# Recognition of a fungal yippee-like protein by an antibody Fv

The target was a yippee-like protein from fungi, possibly a single domain of the full protein. The site was a surface of β-strands and adjoining loops, on which hydrophobic side chains lay among acidic and basic ones.

Target sequence: MGFTYRAYLDEEAKRCKIYACSKCNSHLSTFDYLISKDFHGVHGKAYLFENVVNIVVSHESEVREMTTGKHLIRYISCSGCDEELGWKYIKAYERDQKYKEGKFILEKCGLEQIVSVARDRILK

The binder was an antibody Fv, made up of the variable domains of a heavy chain (HC) and a light chain (LC).

Starting design: VH: QVQLQESGPGLVKPSQTLSLTCSFSGFSMSDSNGAVGWIRQPSGKGLEWLAHIIGSGKINYNPSLKSRLTISKDTSKNQVSLKITSVTAADTAVYFCAHLGEESNAFAYWGQGTLVTVSS VL: DIQMTQSTSSLSASVGDRVTITCRASQSVYEVLNWYQQKPGKAVKLLIYYADKLQSGVPSRFSGSGSGTDYTLTISSLQQEDFATYFCQQRVSKAPTFGQGTKLEIK

Predicted starting complex, target first:
């Protein structure tokens, strides 16, 4: 279920790239929410997302020194399986880094990519 | 509609163990974001954080009191308990339990408090 | 251990006054600072979190500001129900600590 059927019967079906938890396959985000792949986490490459779902934001927080300055972060985990996924930026202490606030890091090693086809519901 | 309520003995003799229970509704400790803390206030004095426990089971204790404190949860009963061993008159206080808010990560919801007096 | 100091233990004010309560930390708390209101016989209420964010249900006459070690709570036009004791609290460390409180009394 997902896409307008009339639009896609006359056109090539749109693909939606879904980022899912590699352990339990809970959907976490989509390509449309991907801001940048040019980030690094604890275990290698990490991706910055505008929005993430099916996660728990930890009550544990940390002021972390990064190459771009200090940031207040709260770790995030998968709500389905408790797998550690990355963090949410709570505050950035450098003015040029404020764009990160409220946004999410998902580490690539915890992600699996799933392709789906979006289409509207068929009405009869 | 998070609600919390403390219960305790009212009066405890010196050297005994003080046991407190926090009963709550509106959240669950089976959720990773469940969290309960204990704060006390001696008469006419400020607030002192004692401990908190989150749904994952992770615990933090006030380091000045850690050797005397035990916090635990009973997820099925929606209860969190605190024990304080070897009490003295300095432990006489109103004891509050409180829930850490998900967005604020602060003690957003408090019980009314329960008075515990340590006296022979 | 991060010590929180509220240098004024008691303030007298009248309804309608603008009131400012201060809080100083022994080291930077990175705006991870909360304000609470306590009235006798009542549950403590969270007012402000992350230094300047208003908790849901709290009147807009309350505001917070500050950074580093110096923080303030402001009540823009004092109401009868605002006479209470106010505590600041840091949560940047694993061991949250409170200021000793500032009691706001009727002048």
């Amino acid at each position: 279920m997902g896409f307008t059927y009339r639009a896609y019967l006359d056109e090539e079906a749109k693909r939606c790239k879904i980022y899912a938890c590699s352990k339990c396959n809970s959907h976490l985000s989509t390509f449309d929410y991907l801001i940048s792949k040019d980030f690094h986490g604890v275990h290698g490459k990490a991706y910055l997302f505008e929005n993430v779902v099916n996660i728990v934001v930890s009550h544990e927080s940390e002021v972390r020194e990064m190459t771009t300055g200090k940031h207040l972060i709260r770790y995030i985990s998968c709500s389905g399986c408790d797998e550690e996924l990355g963090w949410k930026y709570i505050k950035a202490y450098e003015r040029d880094q404020k764009y990160k606030e409220g946004k999410f890091i998902l580490e690539k090693c915890g992600l699996e990519q799933i392709v789906s086809v979006a289409r509207d519901r068929i009405l009869k | 509609q998070v609600q919390l309520q403390e219960s305790g003995p009212g009066l405890v003799k010196p050297s005994q163990t003080l046991s407190l229970t926090c009963s709550f509704s509106g959240f669950s400790m089976s959720d990773s974001n469940g969290a309960v803390g204990w704060i006390r206030q001696p008469s006419g004095k400020g607030l002192e954080w004692l401990a908190h426990i989150i749904g994952s089971g992770k615990i933090n204790y006030n380091p000045s009191l850690k050797s005397r404190l035990t916090i635990s949860k009973d997820t099925s009963k929606n209860q969190v308990s605190l024990k304080i061993t070897s009490v003295t008159a300095a432990d006489t206080a109103v004891y509050f339990c409180a829930h850490l808010g998900e967005e604020s990560n602060a003690f957003a919801y408090w019980g009314q408090g329960t008075l515990v007096t340590v006296s022979s | 251990d991060i010590q929180m100091t509220q240098s004024t233990s008691s303030l007298s004010a009248s309804v309608g006054d603008r009131v400012t309560i201060t809080c100083r930390a022994s080291q930077s708390v990175y705006e991870v600072l909360n304000w609470y209101q306590q009235k006798p016989g009542k549950a403590v209420k969270l007012l402000i979190y992350y230094a300047d964010k208003l908790q849901s249900g709290v009147p807009s006459r309350f505001s917070g500001s500050g950074s580093g070690t110096d923080y303030t709570l402001t009540i823009s036009s004092l109401q009868q129900e605002d006479f209470a004791t106010y505590f600041c609290q840091q949560r940047v460390s694993k061991a949250p600590t409170f200021g000793q409180g500032t009691k706001l009394e009727i002048k």

Numbering runs sequentially along each chain and follows no antibody scheme. Binder residues carry the prefix HC or LC, and residues without one belong to the target. All structures and all statements about binding here came from computation, and none from experiment.

In the starting model, HC Ala35, HC Ile54, HC Leu100 and HC Asn105 gathered around the target's loop residue His59. HC Lys58 paired with Glu60, HC Ser32 rested on Val56, and the CDR-H3 backbone hydrogen-bonded to Arg74. The light chain covered Val63, Lys70, Leu72, Ile90, Lys91 and Tyr93. Each candidate carried one substitution in the incumbent, the best design up to that point, and was judged against it.

## The Tyr93 patch and the His59 loop

For the LC Y30F candidate, predicted affinity stayed about level with that of the incumbent. LC Tyr30, in CDR-L1, had lain against Val63, Lys70 and Tyr93, with a side-chain hydrogen bond to Lys70 and a backbone hydrogen bond to Tyr93. Phenylalanine gave up only the bond to Lys70, which suggested that the hydroxyl contributed little as long as the ring remained. The starting design stayed the incumbent.

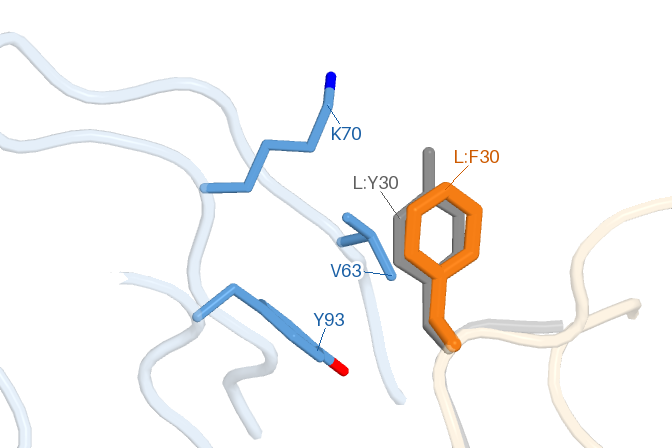
LC Y30F is shown with the old side chain in gray, the new one in orange, and the target's Val63, Lys70 and Tyr93 in blue. Here and below, any dashes link polar atoms that lie close in one sampled model; the discussion ignores those that don't recur across predictions.

In the HC N105H candidate, the binder's modelled hold on the target was far weaker. HC Asn105, in CDR-H3, had hydrogen-bonded to both the backbone and the side chain of His59 while fitting against His59 and Arg74. The histidine variant could not be placed reliably on the target, so its contacts were unknown. A bulkier, rigid ring probably could not reproduce the geometry of the small amide, and asparagine was kept.

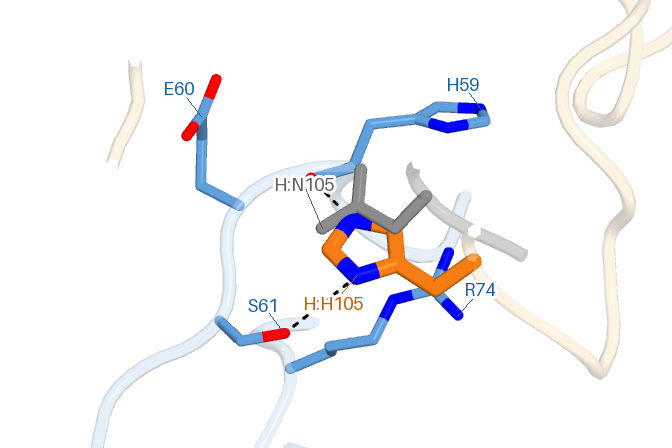
HC N105H is shown beside the target's His59, Glu60, Ser61 and Arg74.

The HC K58Y candidate was predicted to bind much less tightly than the incumbent. HC Lys58, in CDR-H2, had lain along Glu60 and formed a salt bridge with it. Tyrosine replaced a flexible cation with a broad, neutral ring, and no dependable model of the complex emerged. Either the lost charge or the added bulk could have been responsible. The lysine stayed.

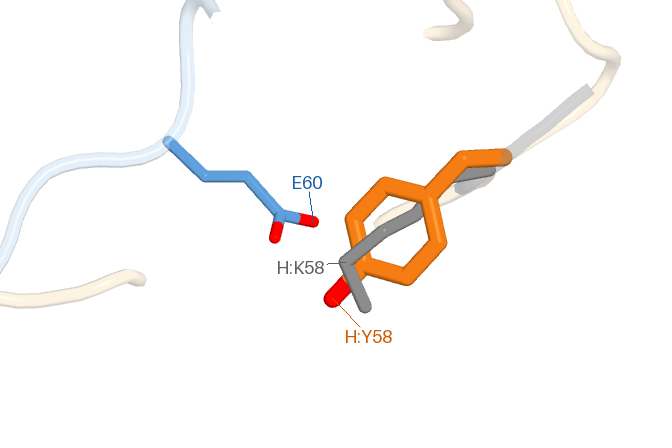
HC K58Y, laid onto the earlier design's pose, is shown with the target's Glu60.

Set against the incumbent, HC A35E was computed to bind far more weakly. The methyl group of HC Ala35, in CDR-H1, had sat directly against His59. Glutamate left the binding arrangement uncertain, but a plausible reading was that a long, charged side chain found no room in a space suited to alanine, particularly with the acidic Glu60 nearby. The substitution was dropped.

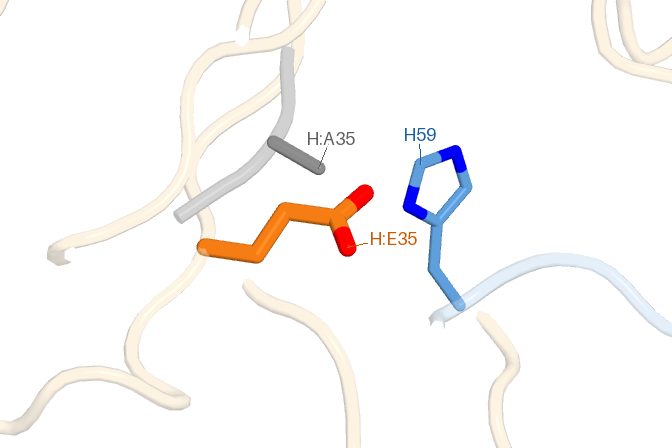
HC A35E is shown next to the target's His59.

Predicted affinity for the LC Y30N candidate went down sharply. Asparagine removed the ring that had spanned Val63, Lys70 and Tyr93, and the resulting model was too uncertain for its contacts to be read. Since phenylalanine had been tolerated here, the position appeared to need a broad aromatic surface, for which a small polar group was no replacement. Tyrosine was retained.

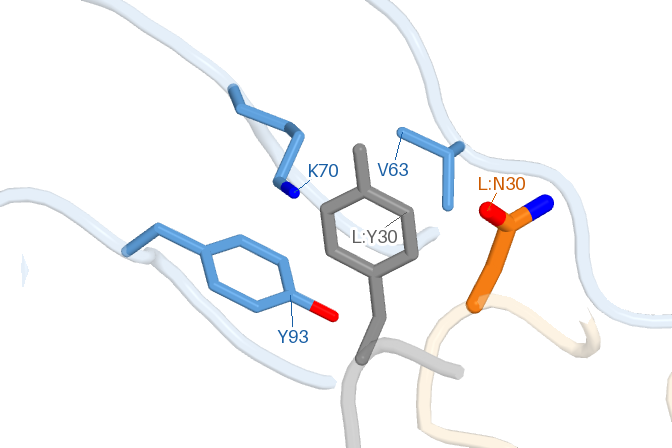
LC Y30N is shown with the target's Val63, Lys70 and Tyr93.

## CDR-H1 and the light-chain loops

For the HC S32K candidate, predicted affinity rose relative to the incumbent. HC Ser32, in CDR-H1, had simply rested on the strand residue Val56. Lysine preserved that contact and reached farther, into a target loop, where it hydrogen-bonded to the backbone of Ser79 and formed a salt bridge with Asp82. The gain probably reflected the dual character of lysine, whose hydrocarbon stem suits a valine and whose charged tip suits carbonyl and carboxylate oxygens. This candidate became the incumbent.

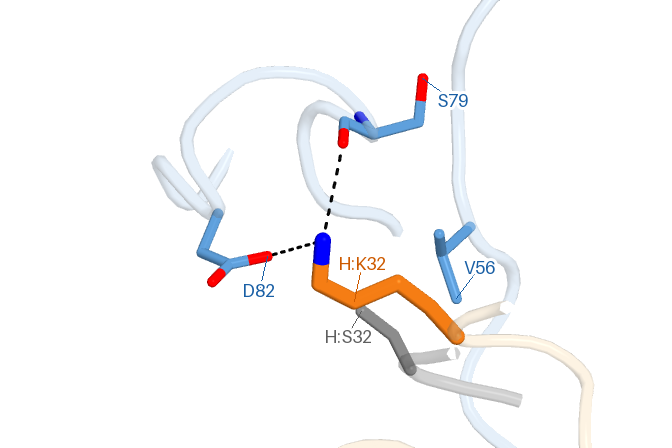
HC S32K is shown with the target's Val56, Ser79 and Asp82.

In the LC V92L candidate, the binder's computed hold on the target was stronger. LC Val92, in CDR-L3, had only grazed Ser61 and Val63, and leucine added an equally faint contact with Leu72. Elsewhere, LC Tyr50 gained a hydrogen bond to Arg74, HC Asn33 lost a backbone hydrogen bond to His59, and HC Lys32 lost its close packing with Asp82 while keeping the salt bridge. The longer side chain may have filled the hydrophobic margin better, although these mixed changes did not clearly explain the result. LC Leu92 was carried forward along with HC Lys32.

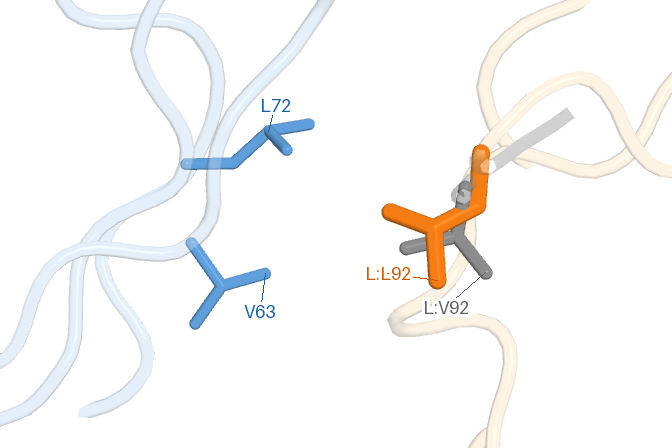
LC V92L is shown near the target's Val63 and Leu72.

The LC Y30S candidate was expected to bind less tightly than the incumbent. Serine kept the backbone hydrogen bond to Tyr93, but lost the tyrosine's packing against Val63 and Tyr93 and its hydrogen bond to Lys70. Phenylalanine had lost that same bond at no evident cost, so the missing ring was the likelier cause. The incumbent stood.

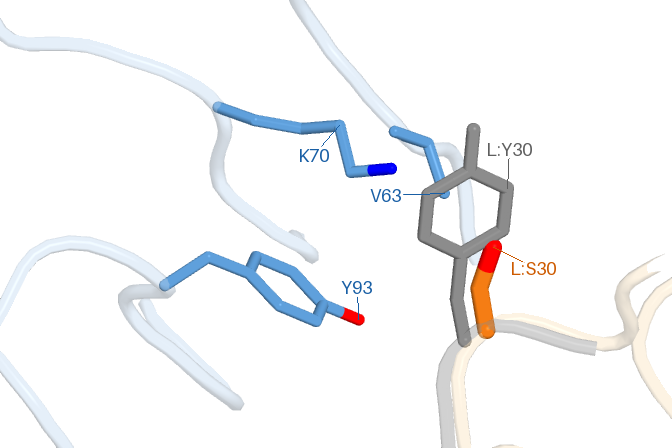
LC Y30S is shown with the target's Val63, Lys70 and Tyr93.

## Around Glu60, Asp82 and Lys91

HC N60Y and the incumbent were roughly equivalent in predicted binding. HC Asn60, in CDR-H2, had made only glancing contact with Glu60, whereas tyrosine lay against it and formed a hydrogen bond. The added contacts brought no clear advantage, perhaps because a bond to a loop carboxylate largely replaces bonds already made to water. The substitution was not adopted.

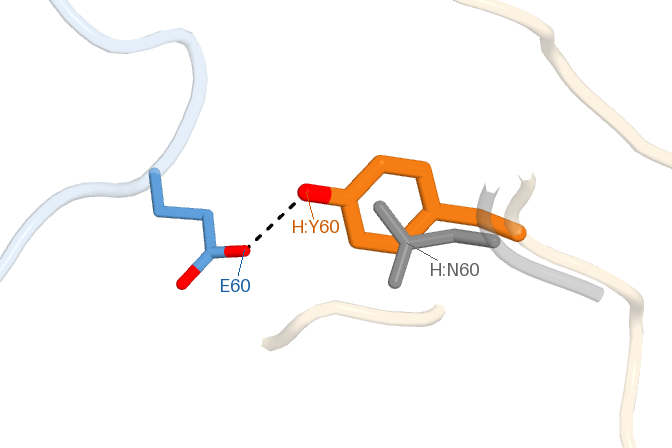
HC N60Y is shown beside the target's Glu60.

Predicted affinity for the HC K32I candidate went down. Isoleucine still covered Val56, but could supply neither the hydrogen bond to the Ser79 backbone nor the salt bridge with Asp82. A backbone hydrogen bond from LC Tyr50 to Lys91 also disappeared. As with serine, contact with Val56 alone seemed unable to match what the charged tip provided, and lysine was kept.

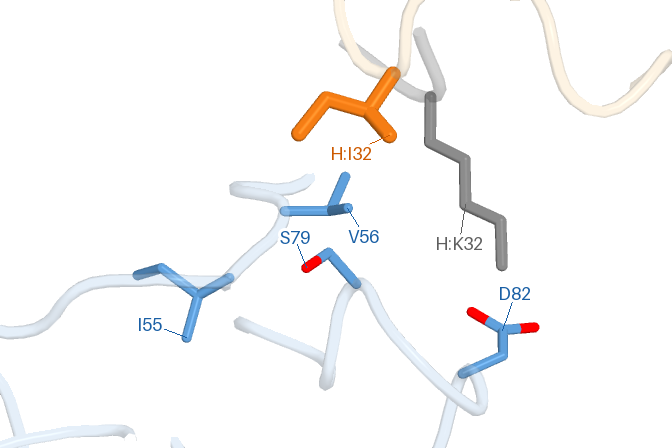
HC K32I is shown with the target's Ile55, Val56, Ser79 and Asp82.

For the HC N60Q candidate, computed affinity stayed about level with that of the incumbent. Glutamine extended the amide by a methylene group yet, like asparagine, only brushed Glu60. Taken with the tyrosine result, this pointed to a tolerant position on which little depended. Asparagine remained.

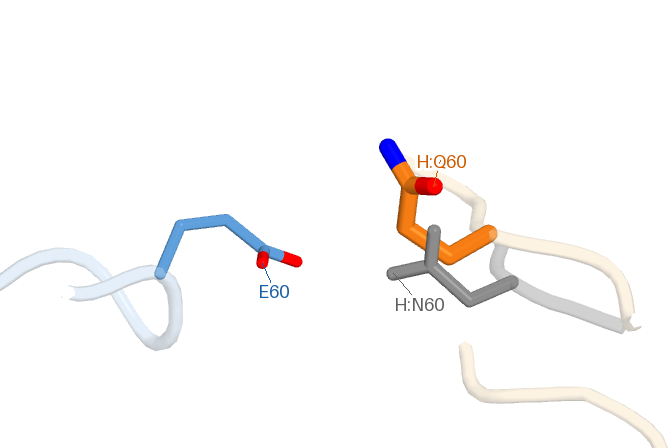
HC N60Q is shown beside the target's Glu60.

In the LC E31A candidate, the binder's predicted hold on the target was weaker. LC Glu31, in CDR-L1, had both touched the strand residue Lys91 and formed a salt bridge with it. Alanine maintained the contact without the charge, which implied that the ion pair was the valuable part of the interaction. Glutamate was retained.

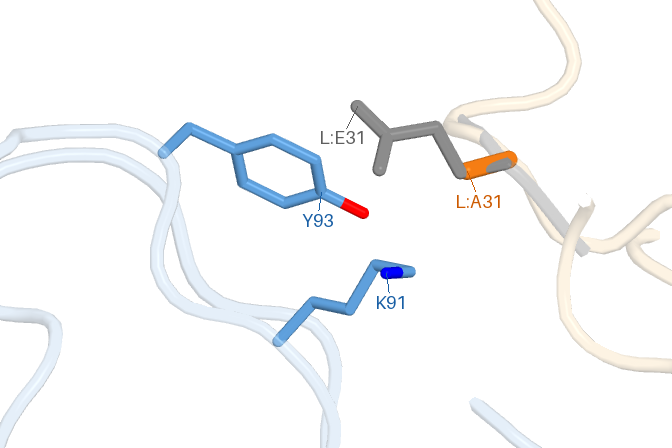
LC E31A is shown with the target's Lys91 and Tyr93.

## The heavy chain along Ile55 to His59

The HC I54T candidate was predicted to bind more tightly than the incumbent. At this CDR-H2 position, isoleucine and threonine both lay against His59, and the contacts that changed were elsewhere. HC Asn33 gained hydrogen bonds to the backbone of Ile55 and Val57. Meanwhile, HC Glu103 lost its backbone hydrogen bond to Arg74, and LC Tyr50 lost hydrogen bonds to Arg74 and Lys91. The smaller, more polar threonine may have let the neighbouring CDR-H1 settle against the target strand, though that link was only an inference. This candidate became the incumbent.

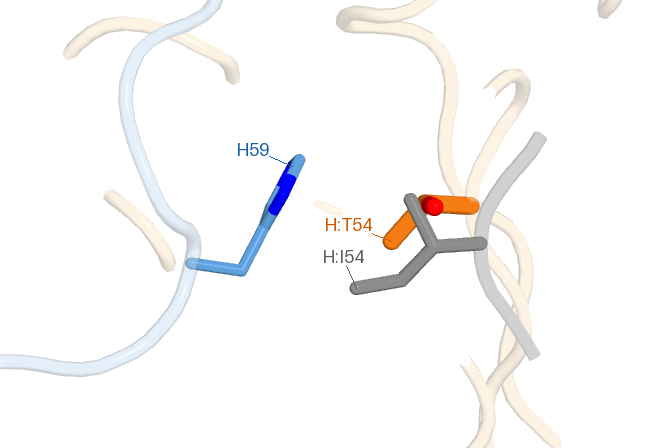
HC I54T is shown next to the target's His59.

Compared with the incumbent, HC K32F was modelled as a far weaker binder. Phenylalanine kept the contact with Val56 but forfeited those with Ser79 and Asp82, and the adjacent HC Asn33 lost its hydrogen bond to the Ile55 backbone. Beyond removing the charge, the bulky ring may have disturbed the fit of the loop along the strand. Lysine stayed in place.

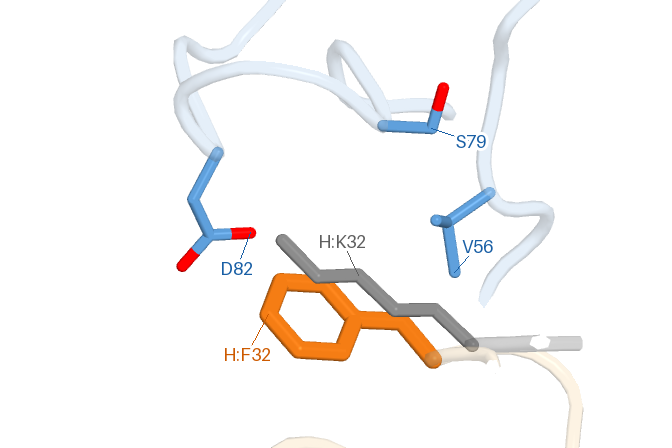
HC K32F is shown with the target's Val56, Ser79 and Asp82.

Predicted affinity for the HC N105Q candidate went down steeply. Glutamine still lay against His59 and Arg74, but the hydrogen bond to the His59 backbone was gone. HC Leu100 also drew away from His59, and LC Tyr50 from Leu72, and a new salt bridge between LC Arg91 and Glu60 did not make up the difference. With histidine also strongly disfavored, the position seemed to require an amide of just the length that asparagine offered. The substitution was rejected.

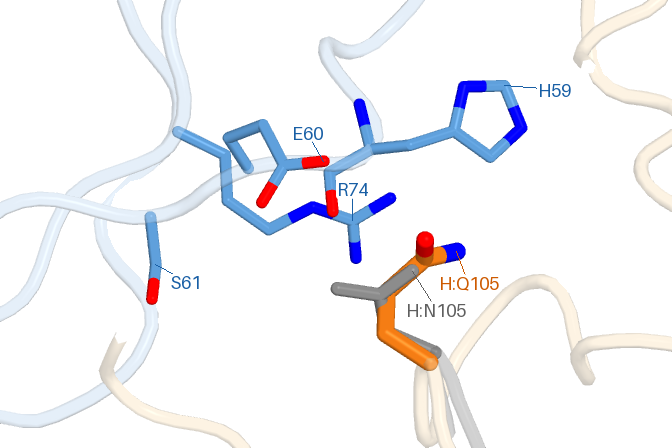
HC N105Q is shown with the target's His59, Glu60, Ser61 and Arg74.

## The assembled interface

The best design of the series combined HC S32K, HC I54T and LC V92L. It was predicted to bind far more tightly than the starting design, and its interface was modelled with confidence.

Final design: VH: QVQLQESGPGLVKPSQTLSLTCSFSGFSMSDKNGAVGWIRQPSGKGLEWLAHITGSGKINYNPSLKSRLTISKDTSKNQVSLKITSVTAADTAVYFCAHLGEESNAFAYWGQGTLVTVSS VL: DIQMTQSTSSLSASVGDRVTITCRASQSVYEVLNWYQQKPGKAVKLLIYYADKLQSGVPSRFSGSGSGTDYTLTISSLQQEDFATYFCQQRLSKAPTFGQGTKLEIK

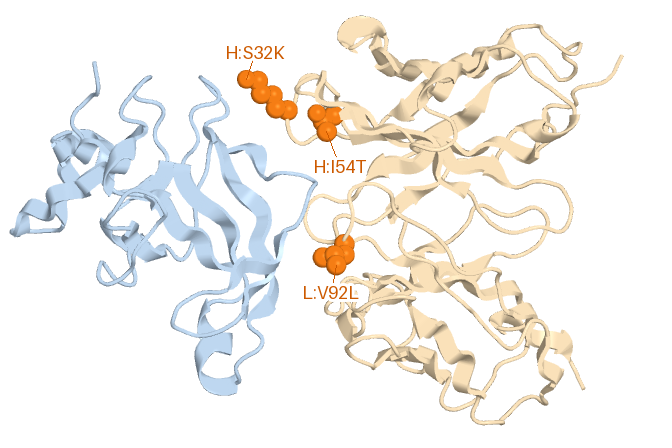
The whole final complex is shown with the target in pale blue, the binder in pale orange, and the side chains that differ from the start as orange spheres.

Around His59, the predictions favored compact side chains. They called for asparagine at HC 105, bonded to the target backbone, and preferred alanine to glutamate at HC 35 and threonine to isoleucine at HC 54. HC Leu100 and LC Arg91 also met His59 in the final model, and HC Asn33 bonded to the backbone of Ile55 and Val57, although none of these was varied.

On the light-chain side, the predictions favored an aromatic ring at LC 30, either tyrosine or phenylalanine, against Val63 and Tyr93, and leucine over valine at LC 92. LC Val32 and LC Tyr50, both untested, covered Leu72, with the tyrosine also reaching Ile90.

Opposite the target's charges, the predictions favored complementary ones: lysine at HC 32 for Asp82 and glutamate at LC 31 for Lys91. Lysine was also much preferred to tyrosine at HC 58, although its salt bridge was absent from the final model, where HC Asn60 and LC Lys94 met Glu60. HC 60 accepted asparagine, glutamine or tyrosine about equally. The changes to avoid, on these predictions, were larger side chains at HC 35 and HC 105, small polar residues in place of the LC 30 ring, and neutral replacements at HC 32, HC 58 and LC 31.